# Shaping an antibody against an excisionase-family DNA-binding domain

The starting design is an antibody Fv modelled against a DNA binding domain-containing protein of the excisionase family, from Actinomycetes. Every structure and effect on binding here comes from computation, not experiment.

Target sequence: MERKVMLAPRWYTMAQVAELLGYSVAKVKTLVYSGELRSLKDGGNRRILPQWVDEYVERKAAEPEALELVG

Starting design: VH: EVQLEESGPELVRPGTSVKISCKASGYTFTSYLMGWVKQRPGHGFEWIGDIYPATGISTNNEKFRGKAILTADTSSSTAYMQLSSLTSEDSAVYFCAREDVDTGSFDYWGQGTSVTVSS VL: DIVLTQAAFSNPVTLGASASISCRSSKSLVGYGGTLALYWYLQKPGQSPQLLIYQGSNRASGAPDRFSGSGSGTDFTLRISRVEAEDVGVYYCAQTRDESITFGGGTKLEIK

Computed backbone of the complex, before any changes:
């Protein structure tokens, strides 16, 4: 893949958030549609500020760890 | 066992509306997205949109804005799609399909609802 | 939208032989961490689609182990070893790299 100059986006799309967090787009849709990840609807487009992604990550990091079964 | 049961075939006239139901069982209806897909000979499959039943929030493929309205009734575990201003191009088989949030796949599909728009 | 291209027909195969079905994407389907957002579905005659392969190469629950998926960012292959009569149908690739989900045109598997 060629190296390219990247401008910092002022908004993320749900697909970009999925890439950033390592989630499926379906998972991000669920987070956005439930309100767990803050978003703004601009016409037909969902927009997520970078700070809202950071806030989500901080909330998830602050949750008590649950016992998990590695599958 | 996960099952999605769609409403029966529809024969309708141009310019009218139709509402297709998709009753879910065997899983927590409010925990998964429900997608809708159109299948027409010569056009393959087209994704119409999806809905999160717990909140009723949905997104349509831009091609179907104004054509399809997605809703859900959590008390009956039923998703709905209403198609409006029907034309012959809306004649198709319509599927509901559950979207697995972990894999992103459509892992369970309804049996399909045939809609025929005749003049 | 991301366009997925498939040939409409596979070469007819003899029962027990191998078949390969190709899907080409107009854009890379590689997500964060290298995950491939490419899926394979089979629609048998008169039936609803069923999931065979998710995320490029993982077999769905219930998919026979003779089905395998492989590929790189834009070129994907579904392989069917030891084709059986029940494998007859149309095979579709689909992508979830974007918010809009799109499907290939489908490839019909024929047995001679």

H: and L: mark the heavy and light chains, each numbered sequentially; unprefixed residues are the target's.

H:Leu33 and CDR-H2 gather around the target helix carrying Lys29 and Tyr33, where H:Asp50 forms a salt bridge with Lys29. CDR-H3 meets Ser24 and Ala26, while the light chain reaches Met14, Glu19 and Gly22.

## Trial 1

Would you expect L:Y32S to loosen the binder's hold? No, the predicted hold is about the same. In CDR-L1, tyrosine lies against Glu19 and Gly22; serine keeps Gly22 and hydrogen-bonds to the Tyr23 backbone, perhaps offsetting the lost ring. The starting design stays.

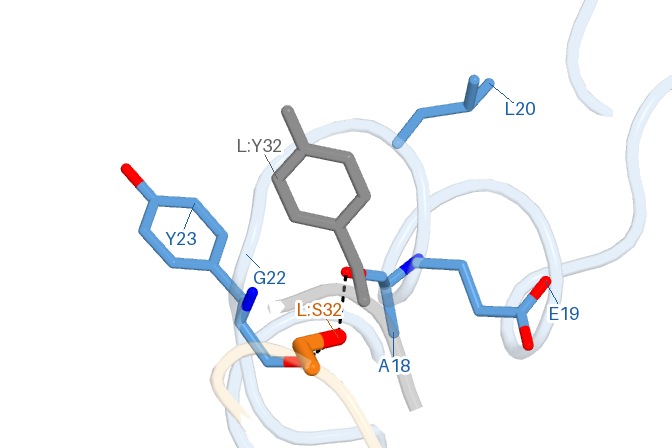
L:Y32S near Glu19, Gly22 and Tyr23, with the old side chain gray, the new one orange and target residues blue. In every panel, a dashed line is a polar contact in that particular model; the text counts only contacts that most of the models share.

## Trial 2

Do H:L33D and L:R97N undermine what the best design so far does well? Yes, predicted binding falls sharply, and no reliable pose emerges. The pair removes CDR-H1's hydrophobic contact with Ala26, Lys29 and Tyr33 and CDR-L3's salt bridge to Glu19. Either loss could matter, and neither replacement is kept.

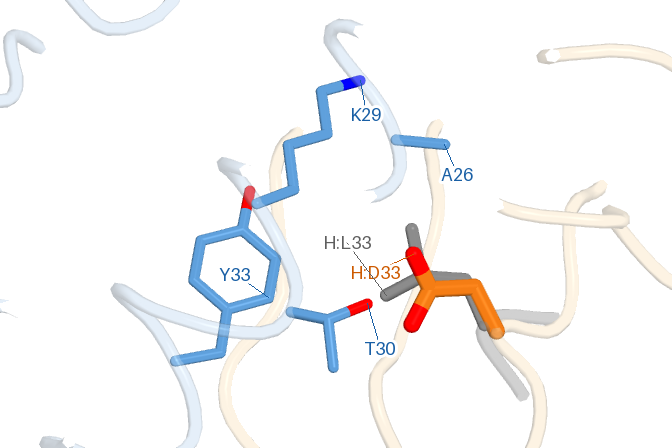
H:L33D, overlaid on the earlier pose, near Ala26, Lys29, Thr30 and Tyr33.

## Trial 3

Would H:L33W, H:Y52S and L:Y32N help or hurt? They hurt the predicted interaction badly, leaving the binder's placement uncertain. Tryptophan may crowd the leucine's space, serine gives up a ring that touched Thr30, Tyr33 and Ser34, and asparagine replaces the ring beside Glu19. All are dropped.

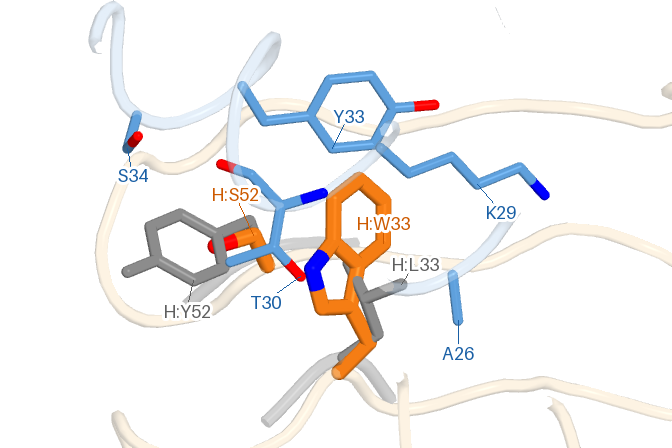
H:L33W and H:Y52S, overlaid on the earlier pose, near Ala26, Lys29, Thr30, Tyr33 and Ser34.

## Trial 4

What's the verdict on H:E99Q? Favorable: predicted binding is stronger, and the replacement is carried forward. Both side chains rest against Ala26 from CDR-H3, so the contacts don't explain the gain. A neutral amide may be easier than a charge to bury beside alanine.

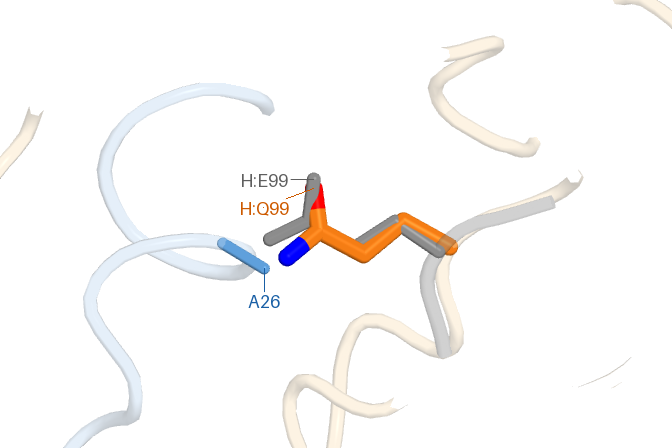
H:E99Q beside Ala26.

## Trial 5

What happens to affinity with H:G104T, L:Y32R and L:R97W? Predicted affinity drops steeply, and the set is discarded. Threonine sits closer against Ala26, but L:Arg32 loses touch with Glu19, and tryptophan trades the salt bridge for a glancing contact with Val25. H:Leu33 leaves Ala26 and Lys29, which new contacts at Lys41, Gly44 and Arg46 apparently cannot offset.

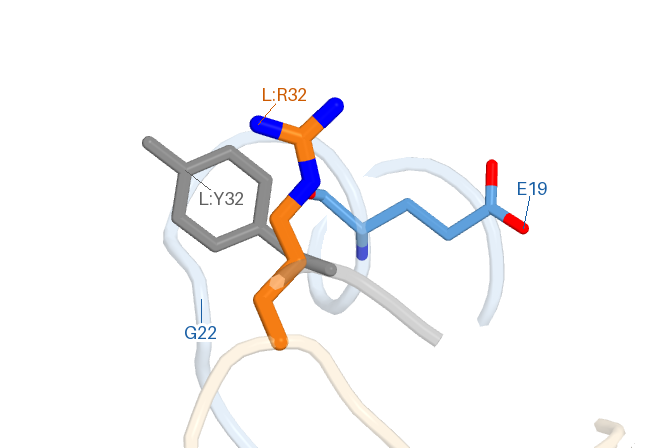
L:Y32R near Glu19 and Gly22.

## Trial 6

Do H:T55E and L:D98Q improve complementarity? No, predicted binding worsens, and neither is retained. The binder adopts a different pose: where threonine hydrogen-bonded to the Tyr33 backbone, glutamate bonds to the backbone of Met14 and Ala15. L:Gln98 only grazes Thr30, as the aspartate grazed Ala15 and Val25.

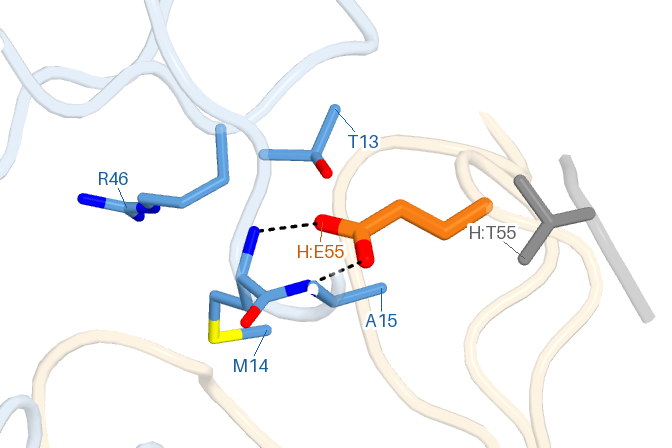
H:T55E near Thr13, Met14, Ala15 and Arg46, with the old binder overlaid on the new pose.

## Trial 7

Would you expect H:D102E and L:Y32F to loosen the hold? No, the modelled hold hardly changes, so they are set aside. Phenylalanine keeps the contacts with Glu19 and Gly22, suggesting the tyrosine hydroxyl adds little. The longer acid remains marginal, brushing Lys27 as well as Ser24.

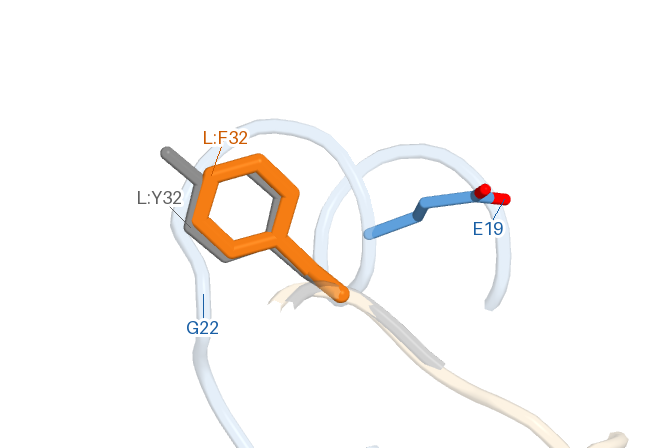
L:Y32F near Glu19 and Gly22.

## Trial 8

Do L:A37W and L:R97F undermine the best design so far? No, they build on it, improving predicted binding, and both are kept. In CDR-L1, tryptophan reaches Tyr23 and Ser24, where alanine had no lasting contact. Phenylalanine rests against Glu19 in place of the salt bridge, while H:Leu33 gains Thr30 and L:Glu99 gains Ala15. Broader surface coverage is a plausible cause, though neither ring is tested alone.

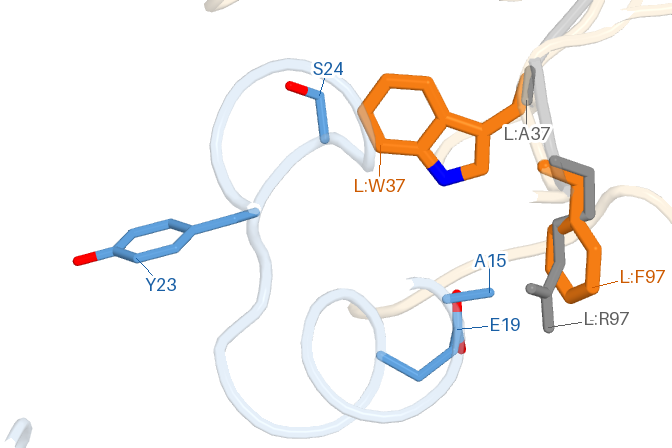
L:R97F and L:A37W near Ala15, Glu19, Tyr23 and Ser24.

## Trial 9

Would H:D100E help or hurt? Neither, really, by prediction, so aspartate stays. Both acids merely skim Ala26 from CDR-H3, and the extra methylene finds no new partner.

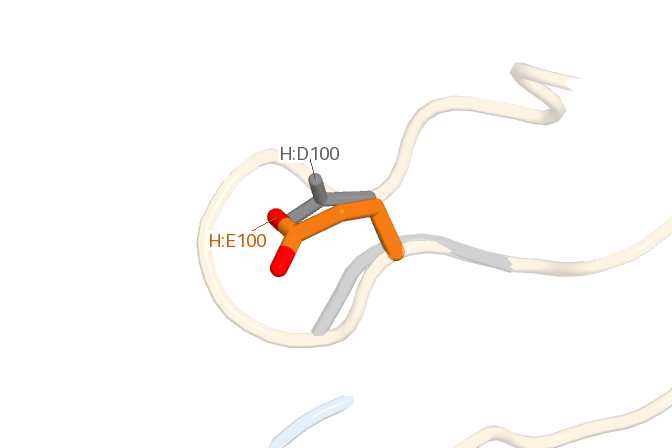
H:D100E, with no target residue close enough to draw.

## Trial 10

What's the verdict on H:D100E, H:F106L and L:Y32S? Indifferent: predicted binding is much the same, and none is adopted. H:Glu100 stays peripheral, and neither residue at H:106 steadily touches the target. Serine exchanges tyrosine's Gly22 contact for hydrogen bonding with Glu19, apparently an even trade.

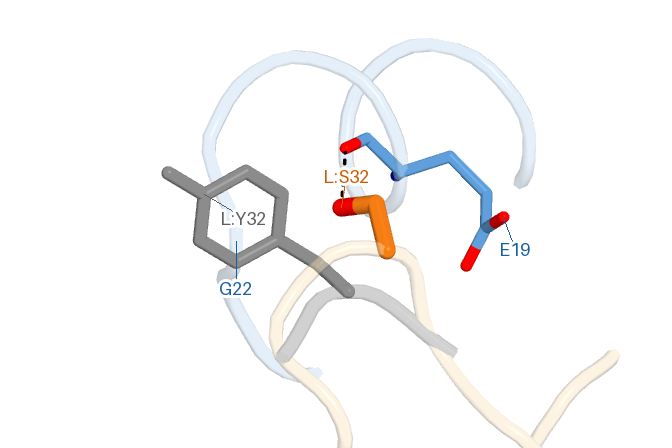
L:Y32S near Glu19 and Gly22.

## Trial 11

What happens to affinity with L:Y32H and L:D98M? Predicted affinity holds steady, and the best design so far stands. Histidine keeps Gly22 and adds contact with Glu19, including a hydrogen bond from its own backbone. Methionine, like aspartate, only skirts Ala15 and Val25, and L:Glu99 loses its close fit against Ala15.

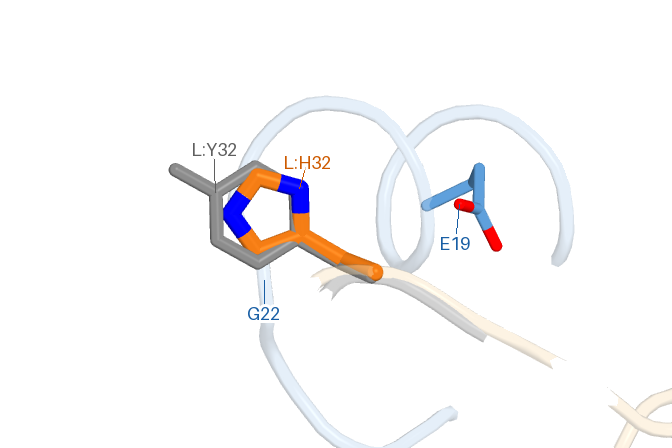
L:Y32H near Glu19 and Gly22.

## Trial 12

Do H:L33P, L:Y32T and L:E99I improve complementarity? No, predicted binding is far worse, and all are dropped. Proline retains just a trace of leucine's contact with the helix, at Thr30. Isoleucine in CDR-L3 cannot make glutamate's hydrogen bonds to the Met14 and Ala15 backbone. Threonine does bond to the Glu19 backbone, so the other replacements are likelier culprits.

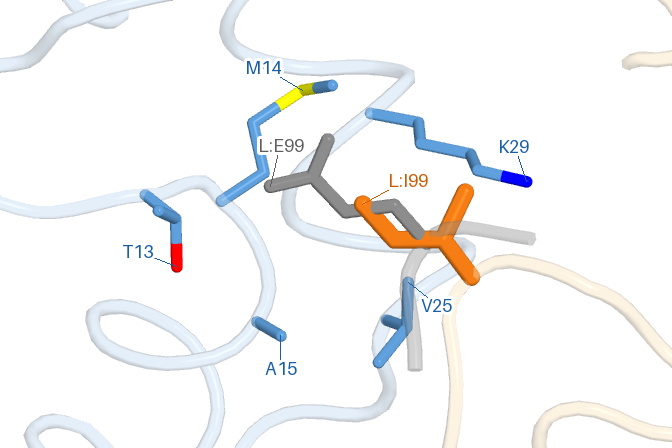
L:E99I near Thr13, Met14, Ala15, Val25 and Lys29.

## Trial 13

Would you expect H:Y52V to loosen the hold? Yes, the predicted hold loosens, so tyrosine stays. Valine still meets Thr30 and Tyr33 but falls short of Ser34, and H:Leu33, H:Asp50 and H:Thr55 all lose interactions with Tyr33. The ring appears to brace this whole CDR-H2 patch.

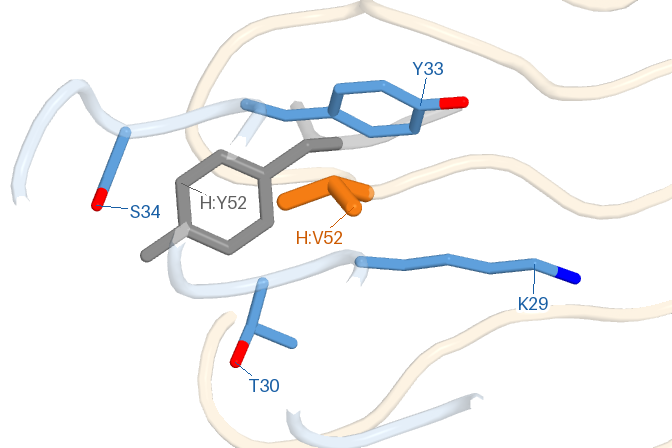
H:Y52V near Lys29, Thr30, Tyr33 and Ser34.

## Trial 14

Do H:I57V, L:Y32S and L:S100K undermine the best design so far? No, predicted binding improves, and all are carried forward. The smaller valine still touches Tyr33, and H:Asp50 now nestles against that ring too. L:Ser32 leaves Gly22 to hydrogen-bond with Glu19, while L:100 stays out of steady contact. The serine brought no gain in trials 1 or 10, and the credit cannot be assigned.

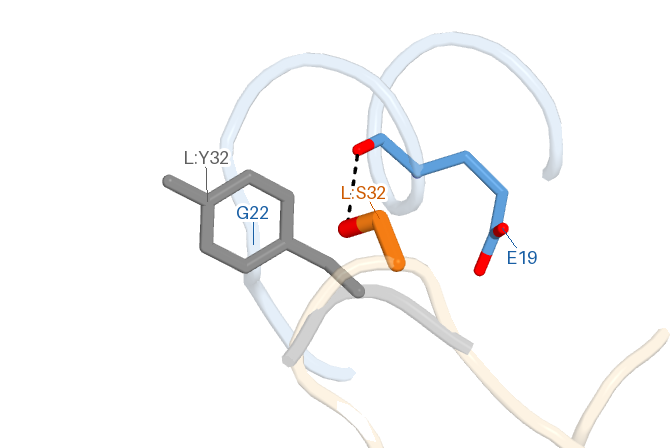
L:Y32S near Glu19 and Gly22.

## Trial 15

Would H:L33F and H:D102E help or hurt? They hurt predicted binding greatly and are discarded. Glutamate gains a salt bridge with Lys27, but phenylalanine loses Ala26, and H:Asp50 loses its snug fit against Lys29 and Tyr33. The larger ring may disturb its neighbor.

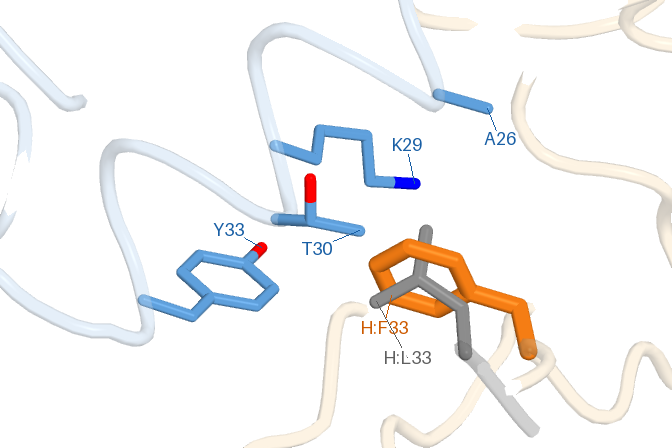
H:L33F near Ala26, Lys29, Thr30 and Tyr33.

## Trial 16

What's the verdict on H:L33F with L:F97I? Unfavorable: predicted binding is much weaker, and neither is kept. Isoleucine gives up Glu19 and only brushes Ala15 and Val25. The losses at Ala26 and around H:Asp50 recur with a different accompanying replacement, casting suspicion on H:Phe33.

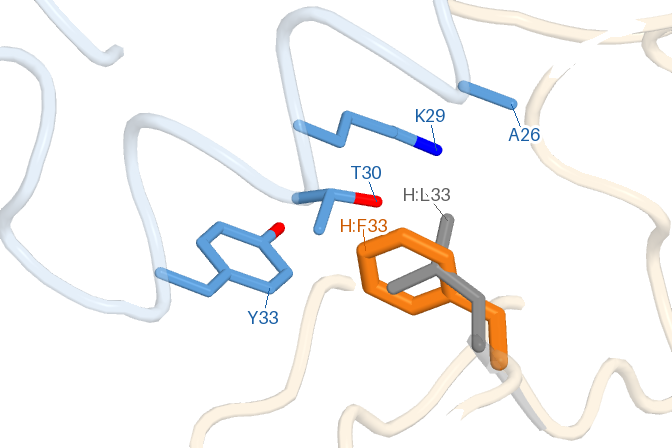
H:L33F near Ala26, Lys29, Thr30 and Tyr33.

## Trial 17

What happens to affinity with H:L33H and L:F97W? Predicted affinity falls heavily, so both are dropped. Histidine hydrogen-bonds to Thr30 but loses Ala26, and H:Asp50 again fits less closely against Lys29 and Tyr33. Tryptophan only skims Glu19, despite its larger ring.

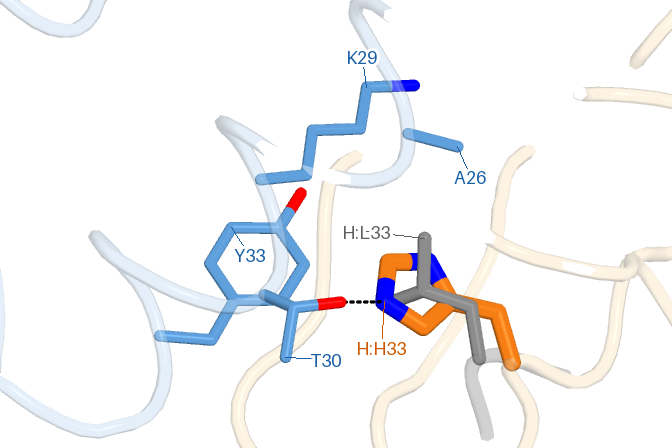
H:L33H near Ala26, Lys29, Thr30 and Tyr33.

## Trial 18

Do H:L33A and H:T59N improve complementarity? No, predicted binding is far worse, with no dependable pose, and neither is retained. Alanine is probably too short to fill leucine's place against the helix, and asparagine may not reproduce threonine's hydrogen bond to Tyr33.

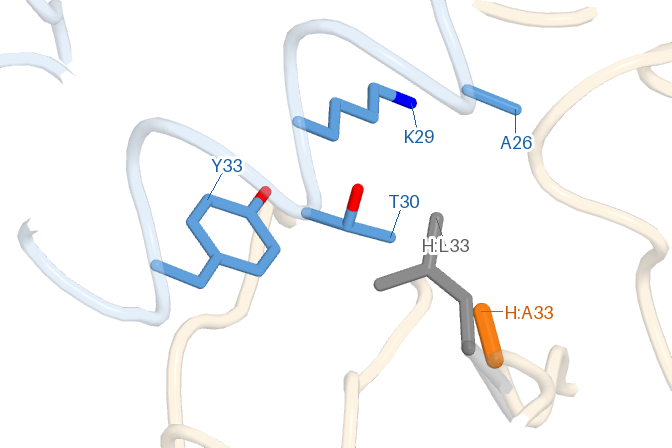
H:L33A, overlaid on the earlier pose, near Ala26, Lys29, Thr30 and Tyr33.

## What does this target want from a binder?

The best design overall comes from trial 14 and carries H:I57V, H:E99Q, L:Y32S, L:A37W, L:R97F and L:S100K. Its interface is confidently modelled, and its predicted binding is far better than the starting design's.

Final design: VH: EVQLEESGPELVRPGTSVKISCKASGYTFTSYLMGWVKQRPGHGFEWIGDIYPATGVSTNNEKFRGKAILTADTSSSTAYMQLSSLTSEDSAVYFCARQDVDTGSFDYWGQGTSVTVSS VL: DIVLTQAAFSNPVTLGASASISCRSSKSLVGSGGTLWLYWYLQKPGQSPQLLIYQGSNRASGAPDRFSGSGSGTDFTLRISRVEAEDVGVYYCAQTFDEKITFGGGTKLEIK

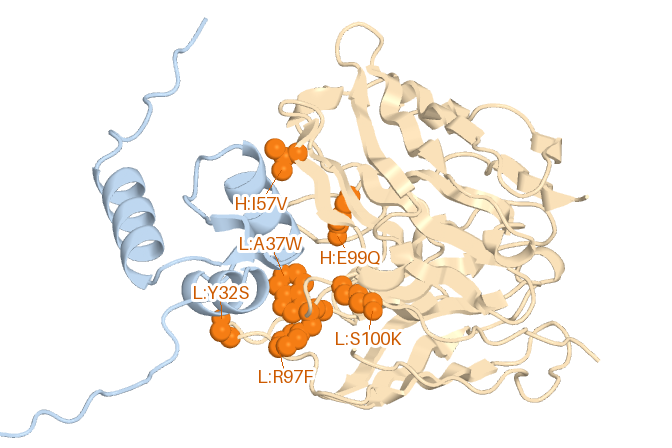
The final complex, with the target pale blue, the binder pale orange and side chains that differ from the start as orange spheres.

The predictions favor a close fit around Ala26, Lys29, Thr30 and Tyr33. That means leucine at H:33, an aromatic ring at H:52, aspartate at H:50 for Lys29, a small hydrophobe at H:57, and threonines at H:55 and H:59 to hydrogen-bond with Tyr33. Beside Ala26, neutral glutamine is preferred to glutamate at H:99.

On the light chain, they favor the pairing of tryptophan at L:37, against Tyr23 and Ser24, with phenylalanine at L:97, against Glu19. Glutamate at L:99 suits the Met14 and Ala15 backbone. L:32 accepts serine or several rings, and lengthening the peripheral acid at H:100 gains nothing.

Above all, the predictions argue against shrinking H:Tyr52 or replacing H:Leu33. Every variant lacking that leucine fares far worse, though each also carries other replacements. A new salt bridge or hydrogen bond does not appear to repay a disturbed fit around Lys29 and Tyr33.